Side-chain changes in a minibinder for a bacterial ester cyclase

The target is a bacterial ester cyclase, with this sequence: MHPNEMLVRRWFQEVWNERRLEAADELLCEDCAATDLHSGAGRSREEMKQLCTRLQQAIPDITFTVEEVLAADDRVALRWRARGSAAGPAGPVPVDIGGLSFAHIEGGRATRIWDAWDKLGLLQQLGHIPRELDPAAML

The starting minibinder was: SIPVVKLIFSDDDLLDIFGVMIGLTDRLLTEEGVKSLDEAAQKVAKRFGFPEETAELLKILYRIWLKRKEEAS

Computed backbone of the complex, before any changes:
């Protein structure tokens, strides 16, 4: 297994699944930037830890699965899923959404991350956007 | 779960995703004589076929949007 593939698998397993936030200091450079491709907003390493905490508060049983990893030289692309149960007005609501990430890795630590994930799917699963949209109403 | 949405999504994400609905809510309030945010948000959600929970989210997002607009002026 490519060392950089091992690094991204440790990232999801240790930080996001096992909630060992200090592992982020081992896996990401201090000045690592993670970009949300939807908004273009960047997150620092510390902001990524904060996101991890907020996500775990929102979906306490959230679990990430790394589905496929392509590693070549200092670059890694991966496909992942996040699953869990979010609180809803009529009881727990299942969440199952996919995402893609791209990362630059130098010296065994990530230096840049780009993330895209299924925000529409999550809002639909949480009951805030219907699964069938009327295009005429959107005009 | 509006608290779940607020924990996971940034305000910027939500304002971008719901931008058209926020704008229509504002037009109802400022140009078309609707007297309450609650009524305006419910009309917008219903127009797009969105559930009532979306109207509650729209009210929260409208207040955020309005505060930013006031701070920018």
């Amino acid at each position: 297994m490519h060392p950089n593939e091992m690094l991204v698998r440790r990232w999801f397993q240790e930080v996001w699944n096992e909630r060992r936030l200090e592992a982020a200091d081992e896996l990401l450079c201090e000045d690592c930037a993670a970009t949300d491709l939807h908004s273009g907003a960047g997150r620092s390493r510390e902001e990524m830890k904060q996101l991890c905490t907020r996500l775990q508060q929102a979906i306490p049983d959230i679990t990430f699965t790394v589905e496929e990893v392509l590693a070549a030289d200092d670059r890694v692309a991966l496909r992942w899923r996040a699953r869990g149960s979010a609180a809803g007005p009529a009881g727990p609501v299942p969440v199952d959404i996919g995402g893609l990430s791209f990362a630059h890795i130098e010296g065994g630590r990530a230096t840049r991350i780009w993330d895209a994930w299924d925000k529409l799917g999550l809002l639909q699963q949480l009951g805030h956007i219907p699964r069938e949209l009327d295009p005429a109403a959107m005009l | 779960s509006i608290p779940v949405v607020k924990l996971i999504f940034s305000d910027d994400d939500l304002l971008d995703i719901f931008g058209v609905m926020i704008g229509l809510t504002d037009r109802l309030l400022t140009e078309e004589g609707v007297k309450s945010l609650d009524e305006a948000a419910q009309k917008v959600a219903k127009r797009f076929g969105f559930p009532e929970e979306t109207a509650e989210l729209l009210k929260i997002l409208y207040r955020i949007w309005l505060k930013r607009k006031e701070e920018a002026s």

All structures and binding outcomes here were predicted by computation, not measured.

The first variant changed the binder's Gly23 to Asp and Phe48 to Leu. Gly23 had no steady target contact, while Phe48 rested on the target's Ala137 and Met138. Predicted binding was superior, and this variant became the reference, the design on which further substitutions were made. Leu48 kept only Met138, and Asp23 stayed clear of the target. Replacing glycine may have steadied the second helix, but neither substitution was tested alone.

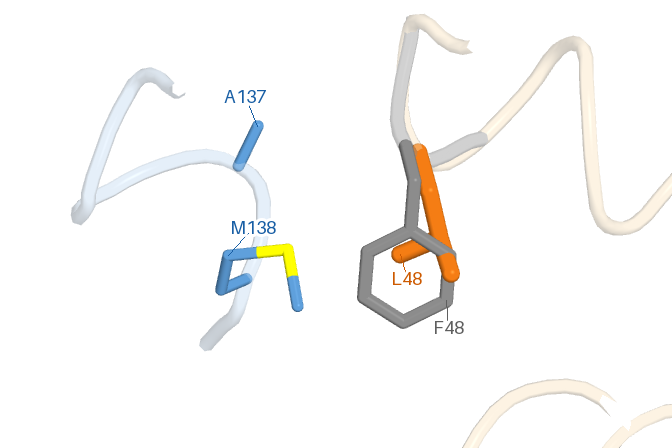
Phe48 to Leu beside the target's Ala137 and Met138, with the old side chain gray, the new one orange and target residues blue. Here and below, any dashes link polar atoms that lie close in one sampled model; a bond that most other predictions lack is treated as absent in the text.

Next came Leu7 to Trp, Phe9 to Glu and Phe50 to Ser. On the target, Leu7 touched Gln57 and Ala58 and made a backbone hydrogen bond to Arg54. Phe9 lay against Trp117, Lys119, Leu122 and Leu123, and Phe50 against Ile129, Pro130 and Leu133. The substitutions shifted predicted binding unfavorably and were dropped. The binder moved: Trp7 met the target's Leu55 and Ala58, Ser50 hydrogen-bonded to its His128 backbone, and Glu9 found no lasting partner. Stripping aromatic rings from largely hydrophobic patches probably cost more than the new contacts repaid.

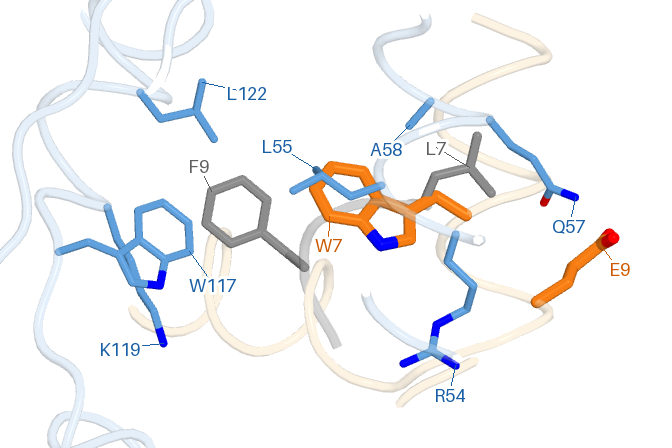
Leu7 to Trp and Phe9 to Glu, with target residues including Arg54, Ala58, Trp117 and Leu122.

Phe18 to Trp, Phe50 to Thr and Leu57 to Val were assessed together. The old residues covered neighboring parts of the target: Leu123 and Ile129 under Phe18, Ile129, Pro130 and Leu133 under Phe50, and His128 under Leu57. The variant was predicted to underperform the reference by a wide margin. It could not be placed on the target with confidence, so the cause remained unclear.

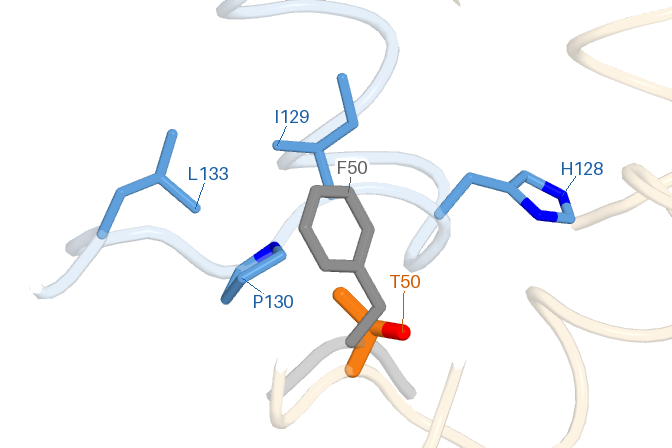
Phe50 to Thr, laid onto the earlier design's pose, with the target's His128, Ile129, Pro130 and Leu133.

Another variant combined Val4 to Ala, Gly49 to Lys and Thr54 to Ile. Val4 sat on the target's Ala86 and Leu126, Gly49 grazed its Pro130, and Thr54 hydrogen-bonded to its His128 backbone. Modelled binding was inferior to the reference's. Ala4 only brushed the target's Ala58, Lys49 still grazed Pro130, and Ile54 leaned on His128 with no hydroxyl to bond to it. Either the reduced hydrophobic cover or the missing bond could explain the loss.

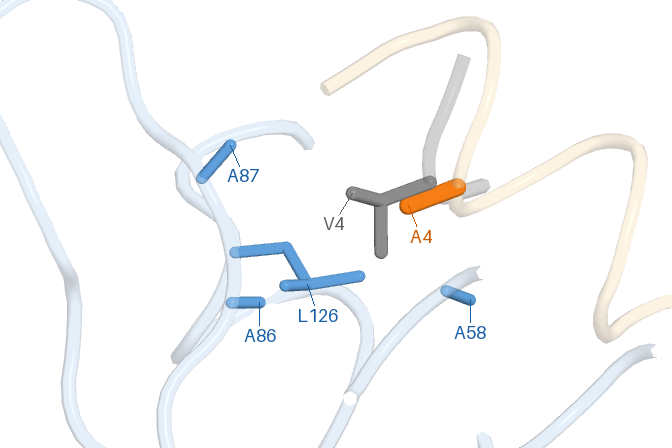
Val4 to Ala with the target's Ala58, Ala86, Ala87 and Leu126.

Lys6 to His was paired with Leu7 to Tyr. Lys6 had no regular partner, whereas Leu7 lay along the target's Arg54, Gln57 and Ala58. The pair moved predicted binding in the wrong direction. Tyr7 kept the backbone hydrogen bond and packed against the same stretch, while His6 stayed off the target. The contacts offered no explanation, though neither variant with an aromatic residue at position 7 had helped.

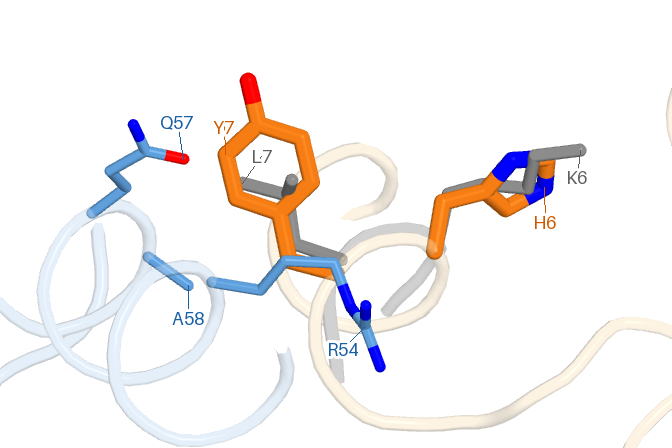
Leu7 to Tyr and Lys6 to His, with the target's Arg54, Gln57 and Ala58.

The next substitutions were Val20 to Pro, Leu48 to Tyr and Pro51 to Asn. Val20 made no steady contact, Leu48 touched the target's Met138, and Pro51 skimmed its Gly127, His128 and Pro130. This binder outperformed the reference in the predictions and replaced it. Pro20 remained out of contact, Tyr48 settled on the target's Ala137, and Asn51 hydrogen-bonded to its Gly127 backbone. The binder's Thr54 also gained packing and hydrogen bonding with His128. A better polar fit to this target loop is a plausible reason, although no substitution was isolated.

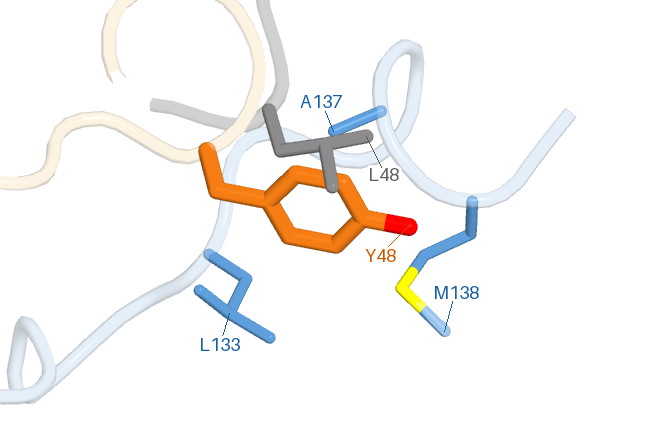
Leu48 to Tyr with the target's Leu133, Ala137 and Met138.

Ile2 to Thr and Val5 to Ser followed in the first helix. Ile2 only grazed the target's His128, but Val5 nestled against Leu123 and His128. Computed binding was far inferior, and no reliable arrangement of the complex emerged. Putting a small polar residue at position 5 was the likelier culprit, since a hydroxyl is a poor partner for a leucine side chain.

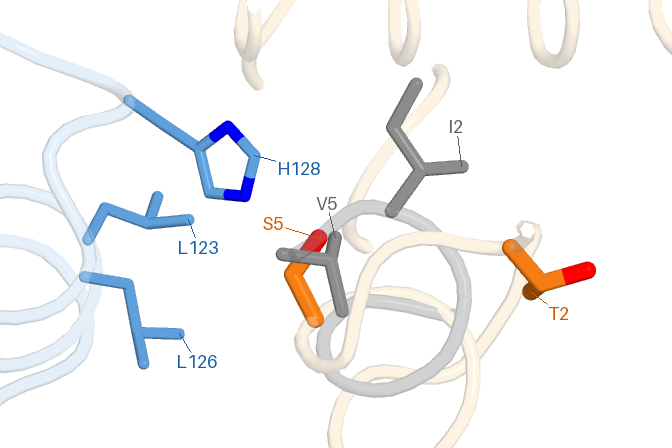
Val5 to Ser and Ile2 to Thr, with the target's Leu123, Leu126 and His128.

Phe18 to His was tried alone, at a point when Phe18 rested on the target's Ile129. It shifted predicted binding sharply for the worse. His18 made only glancing contact with the target's Leu123 and Ile129. These aliphatic side chains apparently needed a larger, less polar ring against them.

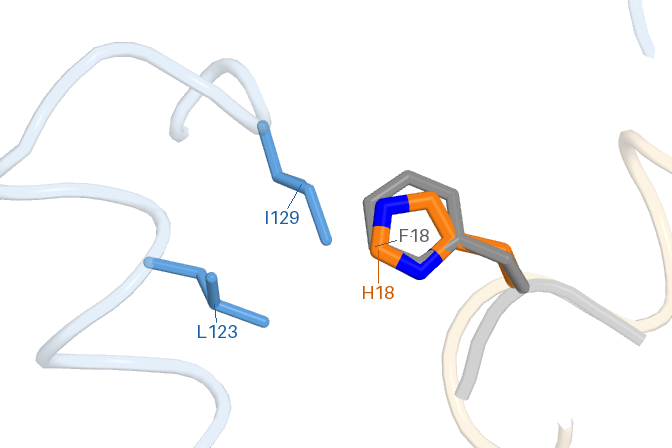
Phe18 to His with the target's Leu123 and Ile129.

Arg47 to Lys altered a third-helix residue that leaned on the target's Ala137. The variant was predicted to perform like the reference, which was kept. Lys47 barely reached Ala137, and the binder's Tyr48 lost its contact there, suggesting that packing on this alanine mattered little.

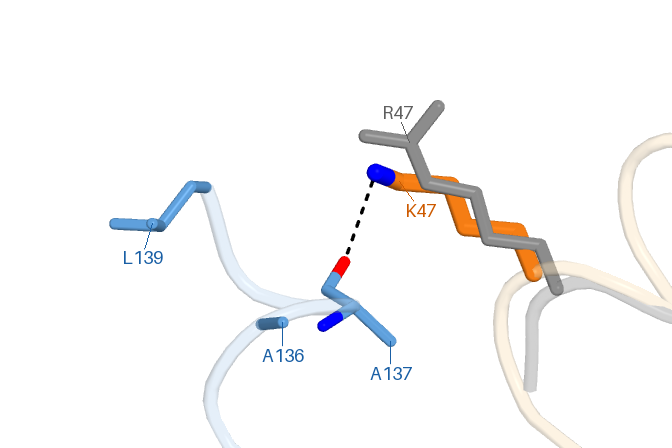
Arg47 to Lys with the target's Ala136, Ala137 and Leu139.

Val5 to Ala was then combined with Arg47 to Ile. Val5 had been seated on the target's Leu123 and His128, and Arg47 on its Ala137. Predicted binding fell far below the reference's. Ala5 only skimmed the target's Leu123, Leu126 and His128, and Ile47 brushed Ala137 and Met138. The binder's Ile8 also lost the target's Trp117. Both variants that shrank Val5 had fared very badly, hinting that its bulk helps seat the first helix, though each carried a second substitution.

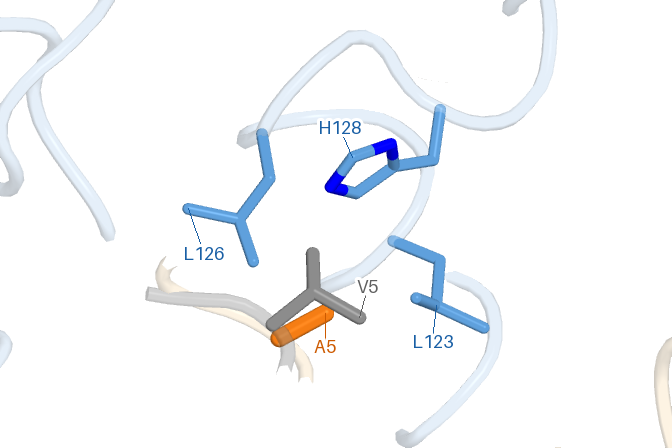
Val5 to Ala with the target's Leu123, Leu126 and His128.

Ile2 to Met and Arg47 to Asn replaced residues that grazed the target's His128 and rested on its Ala137, respectively. Together they lowered predicted binding. Met2 still hardly touched His128, while Asn47 hydrogen-bonded to the backbone of the target's Ala137 and Met138 and packed against both and Leu139. However, the binder's Val5 lost the target's Leu123, which may have outweighed those gains at the target's tail.

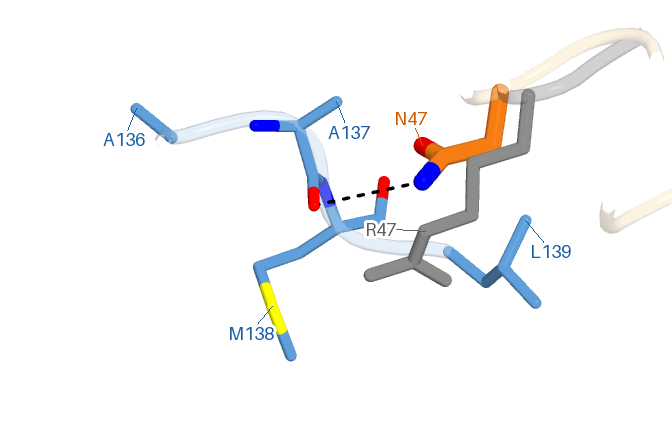
Arg47 to Asn with the target's Ala136, Ala137, Met138 and Leu139.

Thr25 to Ile changed a second-helix residue with no steady target contact. The binder was predicted to outperform the reference and was carried forward. Ile25 did not engage the target either, but Phe18 regained the target's Leu123, and Pro20 and Met21 now packed on its Met138, while Tyr48 left Ala137. The benefit was presumably indirect, with isoleucine adjusting how the helix sat within the binder.

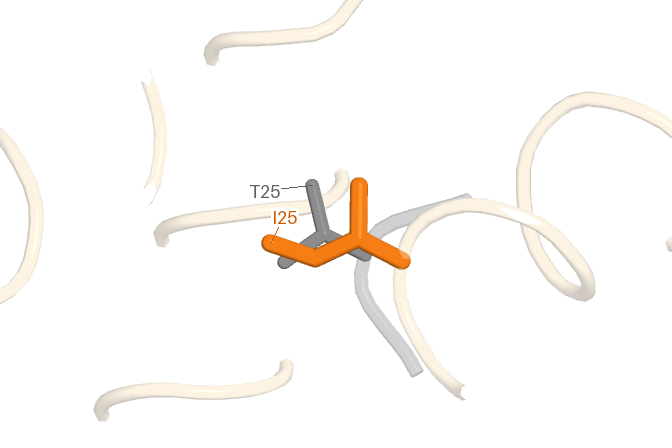
Thr25 to Ile, with no target residue close enough to be drawn.

Phe18 to Tyr added a hydroxyl to a ring that now touched the target's Leu123, Ile129 and Met138. Modelled binding was inferior to the new reference's. Tyr18 kept Leu123 and Ile129 but lost Met138. It hydrogen-bonded to the target's His128 backbone, while the binder's Thr54 stopped doing so. The hydroxyl seems to have merely traded one bond for another at some cost in packing.

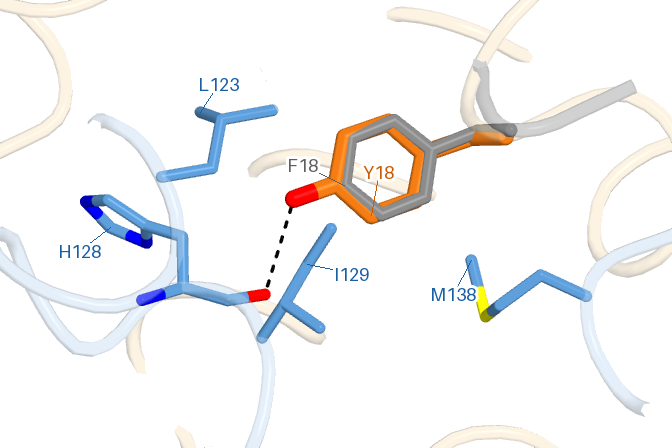
Phe18 to Tyr with the target's Leu123, His128, Ile129 and Met138.

Phe18 to Tyr appeared again, with Met21 to Pro and Arg63 to Lys. Like Phe18, Met21 touched the target's Met138, whereas Arg63 had no steady partner. This combination left predicted binding about where it was and was not adopted. Tyr18 made the same trade as before, Pro21 and Lys63 were out of contact, and the binder's Tyr48 picked up the target's Leu133. The added substitutions apparently offset the tyrosine's cost, perhaps through that new packing.

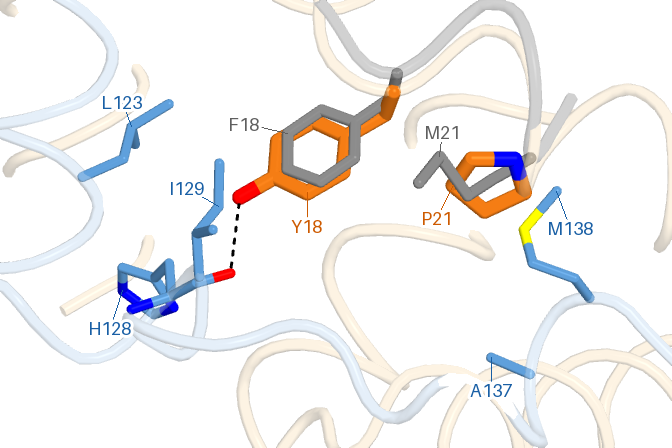
Phe18 to Tyr and Met21 to Pro, with the target's Leu123, His128, Ile129, Ala137 and Met138.

Pro20 to Phe, Asp26 to Tyr and Ala72 to Glu were assessed next. Only Pro20 had been touching the target, at Met138 and Leu139. The variant underperformed the reference in the predictions. None of the new residues held a contact, and Phe18 lost the target's Leu123, though Tyr48 gained its Ala137 and Met138. The compact proline may have suited the second helix's placement better than a bulky ring.

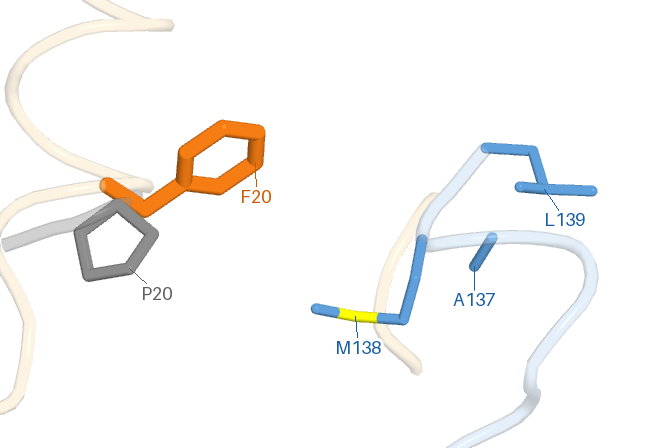
Pro20 to Phe with the target's Ala137, Met138 and Leu139.

Ser1 to Asn came with Asp13 to Glu. Ser1 made a backbone hydrogen bond to the target's His128. Asp13 packed against the target's Lys119 and formed a salt bridge with it, close to the like-charged Asp36. Predicted binding was much poorer than the reference's. Asn1 hydrogen-bonded to the target's Leu126 and His128, and Glu13 kept the salt bridge and the nearby like charge but lost the packing. Pro20 also left the target's Met138. The longer acid may have fitted less well, but these modest changes did not explain so large a drop.

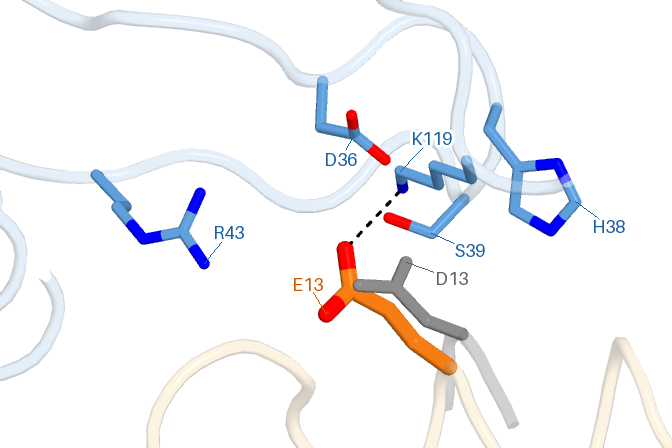
Asp13 to Glu with the target's Asp36, His38, Ser39, Arg43 and Lys119.

Arg63 to Lys was then tried alone, at a fourth-helix position with no lasting target contact. It left predicted binding essentially unchanged, and the reference stayed. Lys63 also kept off the target and preserved the charge. This pointed to Pro21 as the likelier source of the earlier compensation for Tyr18.

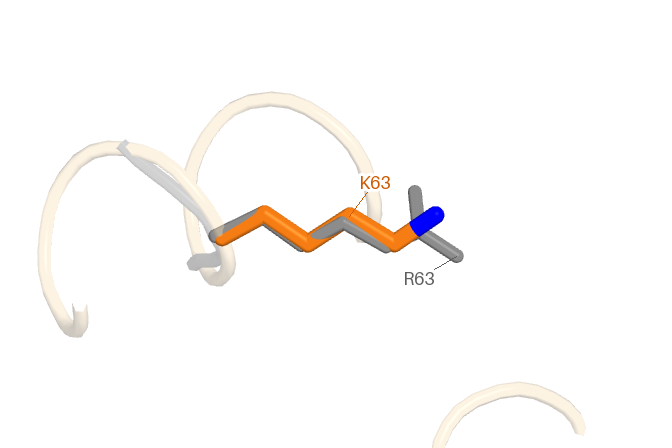
Arg63 to Lys, with no target residue near enough to be shown.

Lys6 to Phe and Trp65 to Tyr both replaced residues without steady target contacts. The binder was predicted to underperform the reference. Neither new residue engaged the target, yet Pro20 and Met21 both lost its Met138, suggesting an indirect effect on the binder's shape.

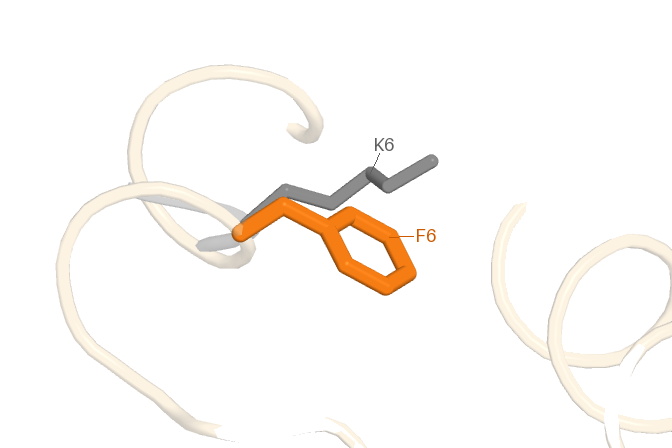
Lys6 to Phe, with no target residue close enough to be drawn.

The best design overall was the reference established by Thr25 to Ile, which also carried Pro20, Asp23, Tyr48 and Asn51. It was predicted to bind far better than the starting design, with a confidently modelled interface.

Its sequence was: SIPVVKLIFSDDDLLDIFGPMIDLIDRLLTEEGVKSLDEAAQKVAKRYGFNEETAELLKILYRIWLKRKEEAS

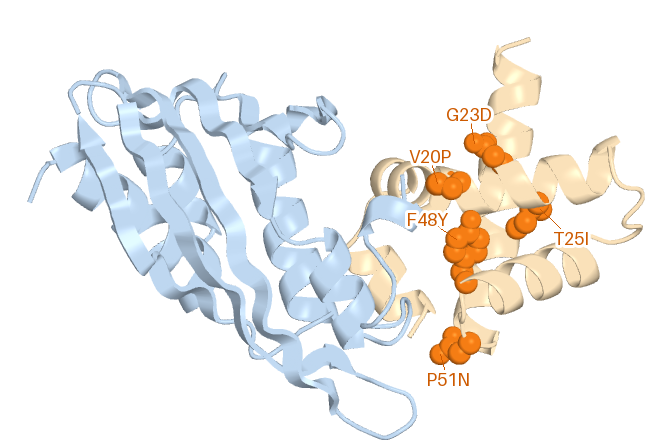
The whole final complex, with the target pale blue, the binder pale orange and side chains that differ from the start as orange spheres.

For this target, the predictions favor hydrophobic cover from the binder's Val4, Val5, Leu7, Ile8, Phe9 and Ile17, spread over the target's helical surfaces around Leu55, Ala58, Leu122, Leu123 and Leu126 and the nearby Trp117. Ile8 and Ile17 were never varied, so their role rests on contacts alone. Position 18 did best as phenylalanine against the target's Leu123, Ile129 and Met138. Pro20 and Met21 extended the cover to the target's tail, apparently helped from outside the interface by Ile25, and Phe50 rested on its Pro130.

Around this core, the favored design placed small polar residues, Ser1, Asn51 and Thr54, where they could hydrogen-bond to the target's Gly127 and His128. Asp13 paired with the target's Lys119, and Asp16 with its His38. The predictions argue against a polar ring at position 18 and, less directly because those substitutions came in groups, against shrinking Val4 or Val5, putting aromatics at position 7, or making Phe9 or Phe50 polar. New hydrogen bonds were no assurance of better predicted binding when hydrophobic packing was lost along the way.